# Mutating a minibinder against a RICIN domain-containing protein

The target is a RICIN domain-containing protein from an unclassified Kitasatospora.

Target sequence: MSLKKISKVAGALSAAAALAFTAAPSASAASGNQLQNQNGVCLGSQNGANDTHAIVWGCNGNPDQTWHAVFKGYDYTIVNGNGQCLGVNSGGQAMVWDCNGNLDQQWGVRAGSNGWNALVNANDGTCLGTQGGLSAPGTYAITWGCNGNSDQQWSSL

Starting binder: MARRLSPEQERVLRADEEALRAASPETRRAVREALEILLRPGSAEEFEAREEEYMSLGRLGWALYRLQRAPPEERRAVVRRFQRVLDE

Backbone model:
């Protein structure tokens, strides 16, 4: 049973083990211009037309997967490489749209563990995730009740 | 040291106040209780124990989350604004 003492370890192995394990490649979420969730897929805005569903896809660095955040005093607007804002329609589907200042286009950051974050929609307090928690390419991004699951945990910008 | 709110911040707080006015009696009671916890010194653990419940309150839950992490002067000022709405 000594190994269980070492496996309390899952969190108590020395900082070295945690760091060696950033071994889980980038155990902390990558910071940059991509929104990758903890399932390893990236948020994209497809072809950039307004009223286009945001989806998750393999991370590819294209402009539709390029985002930056602009602080607005309490929350952020999240803007893609085409200058469009991430928002949510009345059905809870994540979309891209011309930036309009509405609360559905404002996102709070709730820090999680190891550099992953929940993105909380300021309009209704729901969290960005993926339909069904799935990660198949083309899965729609949605907002739903914040649940801490891996599809609702996003890299920092 | 109360800082002036930006127009963007004021718009968010006004939307929070409108949500309070429209909220169910159950939600208004939950928010009132949370606001009282937020004003008590040393209550962070008590607030955090209910935080997932608060997040189910939609935008008001997010507002409570922000307040718990706000500077004390701002927290007190905004709590008073919300209490005033609840007392209408």
């Amino acid at each position: 049973m000594s190994l269980k003492k070492i496996s309390k370890v899952a969190g108590a192995l020395s900082a070295a083990a945690a760091l060696a394990f950033t071994a889980a490649p980038s155990a902390s979420a990558a910071s940059g211009n991509q929104l990758q969730n903890q399932n390893g897929v990236c948020l994209g805005s497809q072809n950039g037309a307004n009223d286009t569903h945001a989806i998750v896809w393999g991370c590819n660095g294209n402009p539709d997967q390029t985002w930056h955040a602009v602080f607005k005093g309490y929350d952020y607007t999240i803007v893609n490489g085409n200058g469009q804002c991430l928002g949510v329609n009345s059905g809870g589907q994540a979309m891209v749209w011309d930036c309009n200042g509405n609360l559905d286009q404002q996102w709070g950051v709730r820090a999680g563990s190891n550099g992953w974050n929940a993105l909380v929609n300021a309009n209704d307090g729901t969290c960005l995730g993926t339909q069904g928690g799935l990660s198949a390419p083309g899965t729609y991004a949605i907002t739903w009740g914040c649940n801490g699951n891996s599809d609702q945990q996003w890299s920092s910008l | 040291m109360a800082r002036r709110l930006s127009p963007e911040q004021e718009r968010v707080l006004r939307a929070d106040e409108e949500a309070l006015r429209a909220a169910s009696p159950e939600t208004r009671r939950a928010v009132r209780e949370a606001l009282e916890i937020l004003l008590r010194p040393g209550s962070a653990e008590e607030f955090e124990a209910r935080e997932e419940e608060y997040m189910s309150l939609g935008r008001l839950g997010w507002a409570l989350y922000r307040l718990q992490r706000a500077p004390p002067e701002e927290r007190r000022a905004v709590v008073r604004r919300f209490q005033r709405v609840l007392d209408e």

All structures and binding changes here are computed predictions, not measurements.

## Gly58Leu and Tyr65Arg

Do Gly58Leu and Tyr65Arg leave the binder binding better or worse than the incumbent, the best design so far?

Prediction: Far worse, so the starting design stays. Binder Gly58 grazes target Asp124 and Gly125, and Tyr65 rests against target Arg110. The variant has no reliable pose. Leucine may crowd the site, and arginine may repel Arg110.

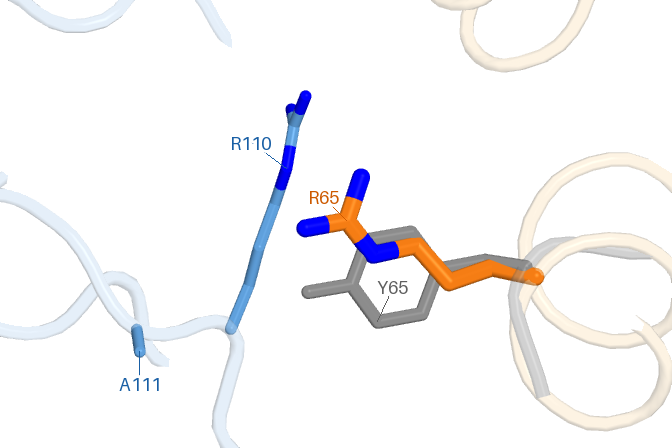
Tyr65Arg overlaid on the incumbent's pose near target Arg110 and Ala111, with the old side chain gray, the new orange and the target blue. The close-ups each come from a single predicted structure, whose polar contacts are dashed; the text counts only contacts that most of the models share.

## Gln9Ala and Arg11Ala

How would Gln9Ala and Arg11Ala change engagement with the target?

Prediction: They weaken it. In the binder's first helix, Ala9 still touches target Gly73 and Tyr74 but cannot make glutamine's hydrogen bond to the Gly73 backbone. Ala11 loses arginine's bond to the target Gly101 backbone. New polar contacts elsewhere apparently fail to compensate.

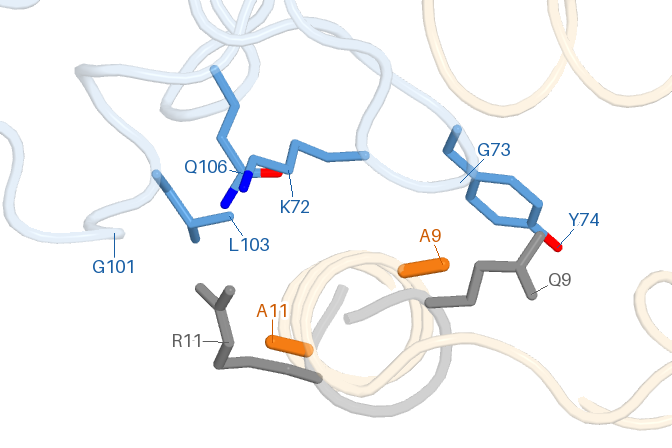
Gln9Ala and Arg11Ala near target Gly73, Tyr74 and Gly101.

## Glu8Met and Glu52Asp

Do Glu8Met and Glu52Asp hurt binding?

Prediction: No, they help, and this variant becomes the incumbent. Glu8 only brushes target Lys72, whereas Met8 packs against target Gln106. The shorter Asp52 keeps the salt bridge to target Arg110. Binder Met55 gains contact with target Val120, and binder Trp62 with Val109 and Arg110. Closer packing may explain the gain, though neither mutation is tested alone.

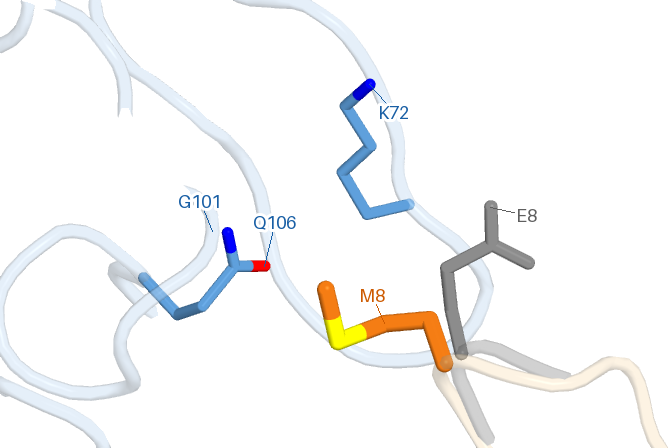
Glu8Met near target Lys72, Gly101 and Gln106.

## Leu13Phe and Glu74Tyr

Is binding better or worse with Leu13Phe and Glu74Tyr?

Prediction: Far worse. In the incumbent, binder Leu13 lies against target Tyr74, and binder Glu74 hydrogen-bonds to it. No dependable pose emerges for the variant, perhaps because two added rings crowd that tyrosine.

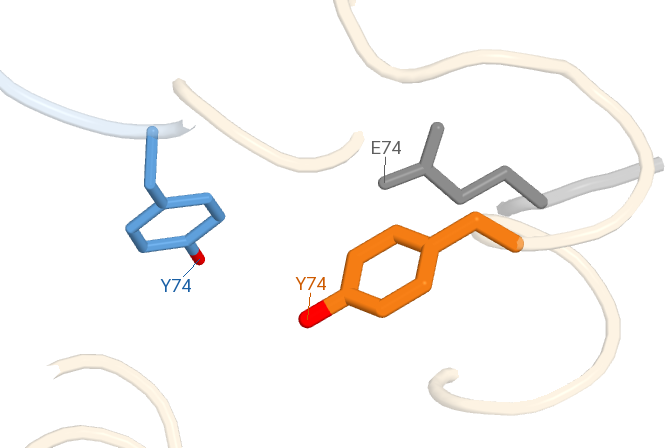
Binder Glu74Tyr beside target Tyr74.

## Leu5Tyr and Arg11Lys

What do Leu5Tyr and Arg11Lys do to engagement?

Prediction: They strengthen it, and both join the incumbent. Binder loop position 5 skims target Tyr74 before and after. Lys11 keeps the hydrogen bond to the target Gly101 backbone and adds packing against Leu103. Lysine's amine and hydrocarbon stem suit those two roles, although Tyr5 may also contribute.

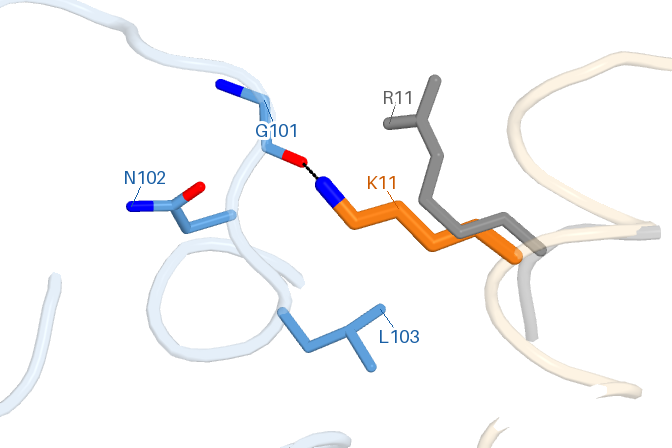
Arg11Lys near target Gly101, Asn102 and Leu103.

## Leu13Asn and Arg66His

Does binding suffer with Leu13Asn and Arg66His?

Prediction: Yes, it does. Polar Asn13 gives up leucine's contact with target Tyr74. His66, in the fourth helix, retains arginine's contact with that ring and adds a hydrogen bond to target Asp75. However, binder Gln9 lets go of target Gly73, and Trp62 of target Val109, losses that may outweigh the new bond.

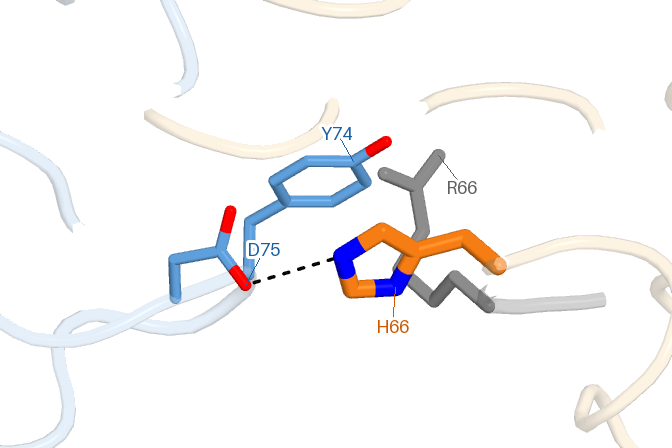
Arg66His beside target Tyr74 and Asp75.

## Val12Leu and Gly58Asn

With Val12Leu and Gly58Asn, does the variant bind the target better or worse than the incumbent?

Prediction: Far worse. Leu12 keeps valine's contact with target Tyr74 and also reaches Leu103, while Asn58, like glycine, only grazes target Asp124 and Gly125. These contacts do not explain the drop. The binder's loop may need glycine's backbone freedom at 58.

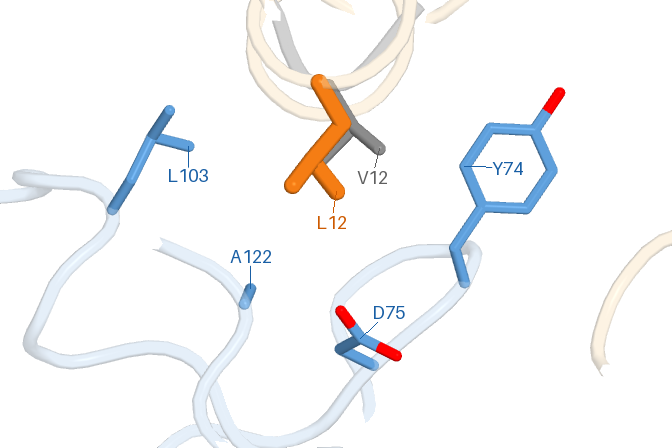
Val12Leu near target Tyr74 and Leu103.

## Tyr65Phe and Arg66Lys

How does engagement respond to Tyr65Phe and Arg66Lys?

Prediction: It weakens greatly. In the incumbent, Tyr65 packs against target Arg110 and Arg66 against target Tyr74. Although the mutations preserve the ring and the positive charge, the variant cannot be placed with confidence. Arginine's flat guanidinium group may suit Tyr74 better than lysine's amine.

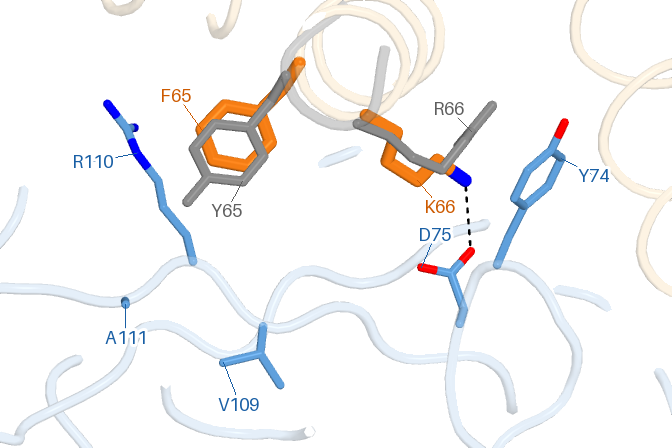
Tyr65Phe and Arg66Lys near target Tyr74, Asp75 and Arg110.

## Gly58Ala and Tyr65Val

Are Gly58Ala and Tyr65Val harmful to binding?

Prediction: Yes, severely, and no credible pose is found. Even alanine may be too much at 58, beside target Asp124 and Gly125. Short, branched valine may also fail to reach target Arg110 as tyrosine does.

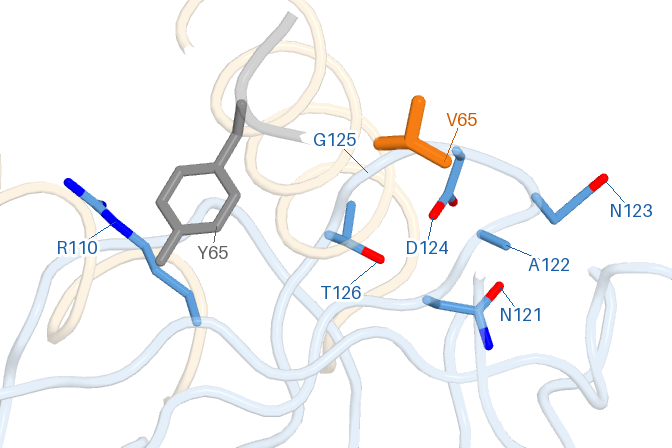
Tyr65Val overlaid on the incumbent's pose, with target Arg110 and Asp124.

## Glu51Gln and Arg66Met

Does the variant with Glu51Gln and Arg66Met bind better or worse?

Prediction: Far worse, with an uncertain pose. Neutral glutamine cannot form Glu51's salt bridge to target Arg110, and methionine removes the positive charge lying against target Tyr74. Either loss could be responsible.

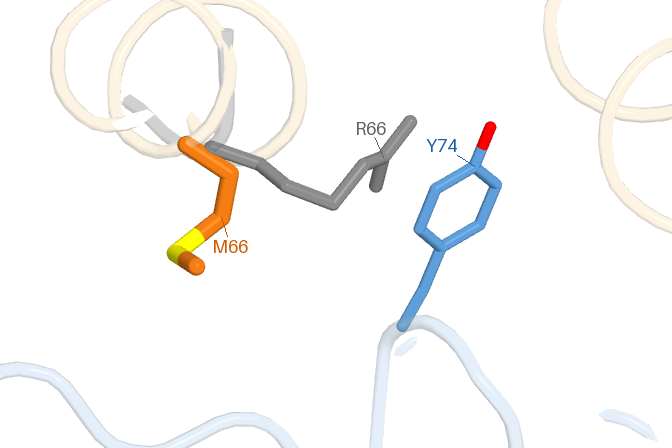
Arg66Met overlaid on the incumbent's pose beside target Tyr74.

## Tyr65Met and Val78Gln

How would Tyr65Met and Val78Gln affect engagement?

Prediction: They strengthen it, giving a new incumbent. Flexible Met65 still packs against target Arg110, so a ring is not required there. Val78 hardly meets target Tyr74, but the longer, polar Gln78 hydrogen-bonds to it as binder Glu74 loses its own bond. Binder Arg69 also gains a hydrogen bond to the target Val109 backbone. The credit cannot be split between the mutations.

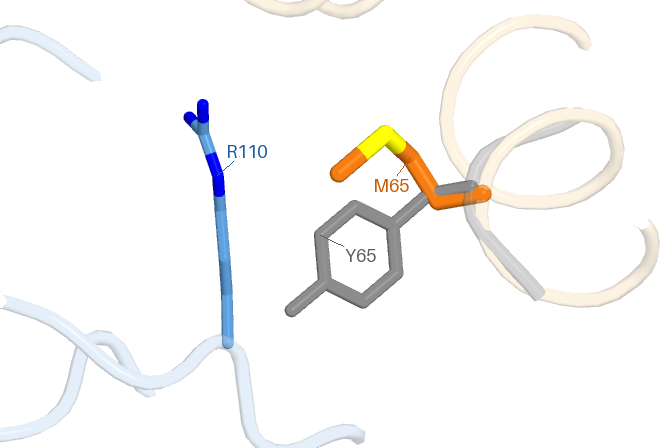
Tyr65Met beside target Arg110, with the old binder overlaid on the new pose.

## Arg59Tyr and Arg66Ile

Do Arg59Tyr and Arg66Ile impair binding?

Prediction: Yes, and the binder shifts to another pose. Arg59 hydrogen-bonds to the backbone of target Ala122, Asn123 and Asp124 and packs against Asp124. Tyr59 instead meets target Tyr74, while position 66 moves from Tyr74 to target Arg110, Ala111 and Val120. The arginines may help fix the binder's orientation.

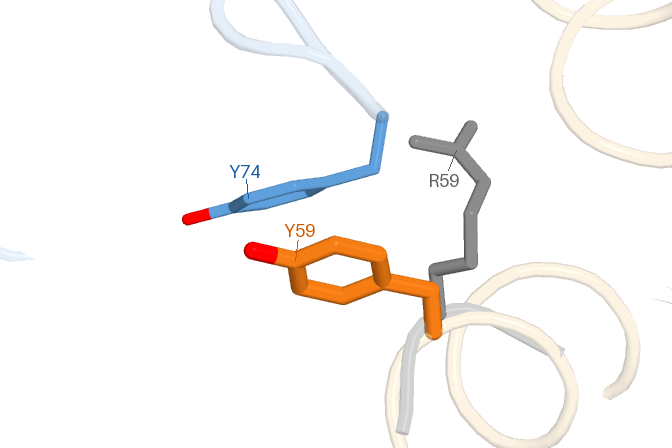
Arg59Tyr beside target Tyr74, with the old binder overlaid on the new pose.

## Lys11His and Glu74Gln

With Lys11His and Glu74Gln, is binding better or worse?

Prediction: Far worse, without a trustworthy pose. Histidine may be too short to replace Lys11 against target Gly101 and Leu103. Binder Glu74 now only brushes target Tyr74, though its charge could still matter.

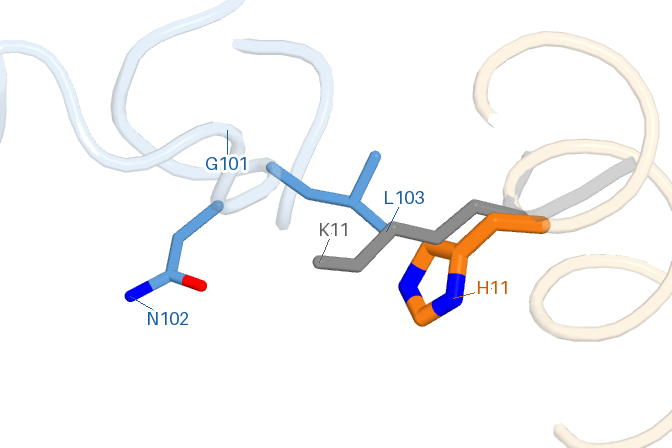
Lys11His overlaid on the incumbent's pose near target Gly101 and Leu103.

## Tyr5Leu and Gln9Ala

What happens to engagement with Tyr5Leu and Gln9Ala?

Prediction: It weakens sharply. The restored Leu5 makes fuller contact with target Tyr74 than tyrosine does, but Ala9 again lacks the hydrogen bond to the target Gly73 backbone. Binder Leu13 also leaves Tyr74, and Arg59 and Arg69 lose their bonds to target Ala122 and Val109, respectively. Gln9 may help align the wider interface.

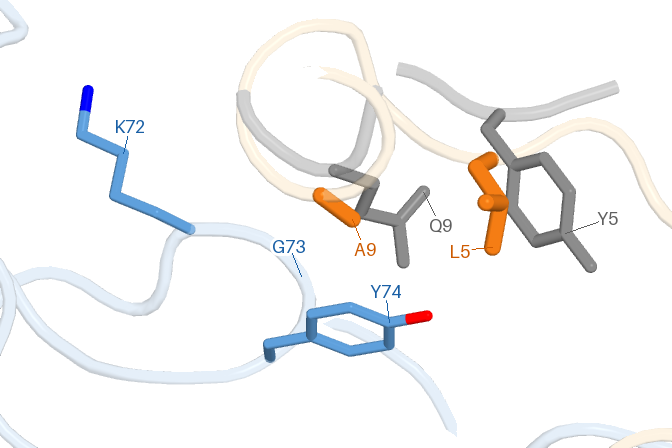
Gln9Ala and Tyr5Leu near target Lys72, Gly73 and Tyr74, with the old binder overlaid on the new pose.

## Met55Pro and Arg66Glu

Do Met55Pro and Arg66Glu damage binding?

Prediction: Yes, badly. Met55 packs against target Val120 and Arg66 against target Tyr74, but the variant docks differently and neither replacement holds a steady contact. Proline may distort the binder's third helix, and glutamate may be repelled by target Asp75.

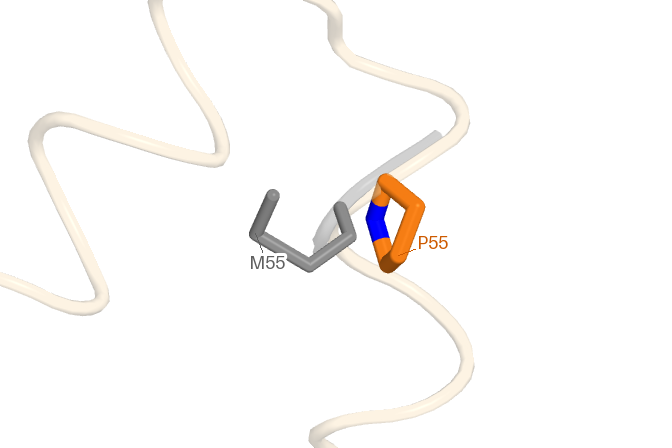
Met55Pro, with the old binder overlaid on the new pose and no target residue close enough to draw.

## Val12Met and Arg66Gly

Does a binder carrying Val12Met and Arg66Gly hold the target better or worse than the incumbent?

Prediction: Far worse, and no convincing pose results. Both original residues pack against target Tyr74. Methionine may fit less neatly than compact valine, while glycine removes a side chain and could loosen the fourth helix.

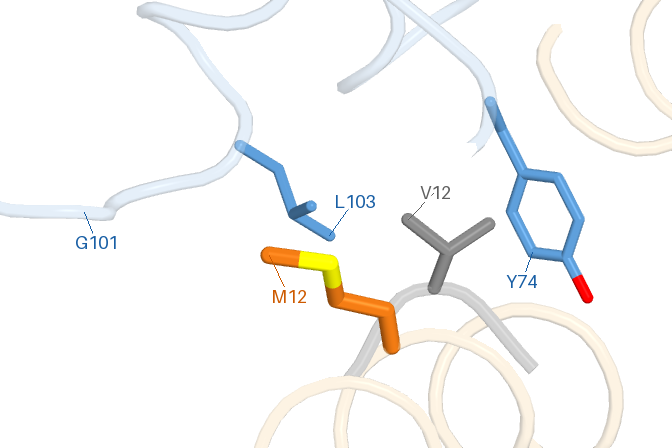
Val12Met overlaid on the incumbent's pose near target Tyr74 and Leu103.

## Asp52Leu and Arg59Phe

How would Asp52Leu and Arg59Phe alter engagement?

Prediction: They weaken it greatly, leaving the pose unresolved. Leucine cannot form Asp52's salt bridge to target Arg110, and phenylalanine's ring cannot hydrogen-bond to the backbone of target Ala122 and Asn123 as Arg59 does. The binder probably loses two polar anchors at once.

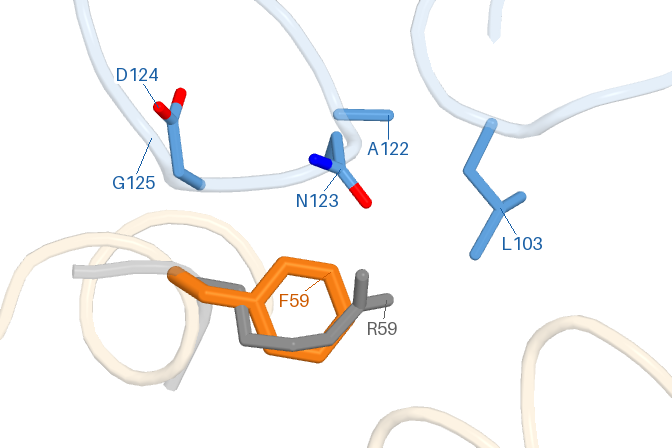
Arg59Phe overlaid on the incumbent's pose near target Ala122, Asn123 and Asp124.

## What this target wants from a binder

The best design carries Leu5Tyr, Glu8Met, Arg11Lys, Glu52Asp, Tyr65Met and Val78Gln. It has a confidently modelled interface and is predicted to bind far better than the starting design.

Final binder: MARRYSPMQEKVLRADEEALRAASPETRRAVREALEILLRPGSAEEFEAREDEYMSLGRLGWALMRLQRAPPEERRAQVRRFQRVLDE

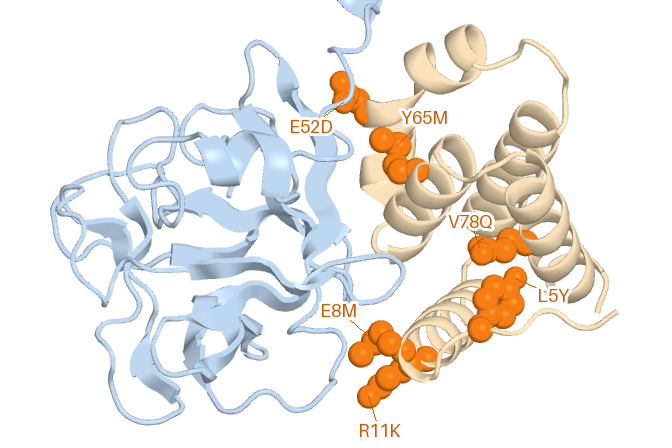
The final complex, with the target pale blue, the binder pale orange and the mutated side chains as orange spheres.

Around target Tyr74, the predictions favor aliphatic Val12 and Leu13, the long cationic Arg66 and a hydrogen-bonding Gln78. At target Arg110, they favor acidic residues at binder positions 51 and 52, with flexible Met65 alongside. Binder Trp62 hydrogen-bonds to target Asp75 and covers Gly108, Val109, Arg110 and Val120, while Met55 adds packing on Val120 and Met8 on target Gly101 and Gln106.

They also favor long polar side chains that reach the target's backbone: Gln9 to Gly73, Lys11 to Gly101, Arg59 to Ala122 and Asn123, and Arg69 to Val109.

The predictions argue against replacing binder Gly58, Arg59 or Arg66, shortening Gln9 or Lys11, enlarging Val12, changing Leu13, or neutralizing positions 51 and 52. Because every variant carries a pair of mutations, these single-position preferences remain inferences.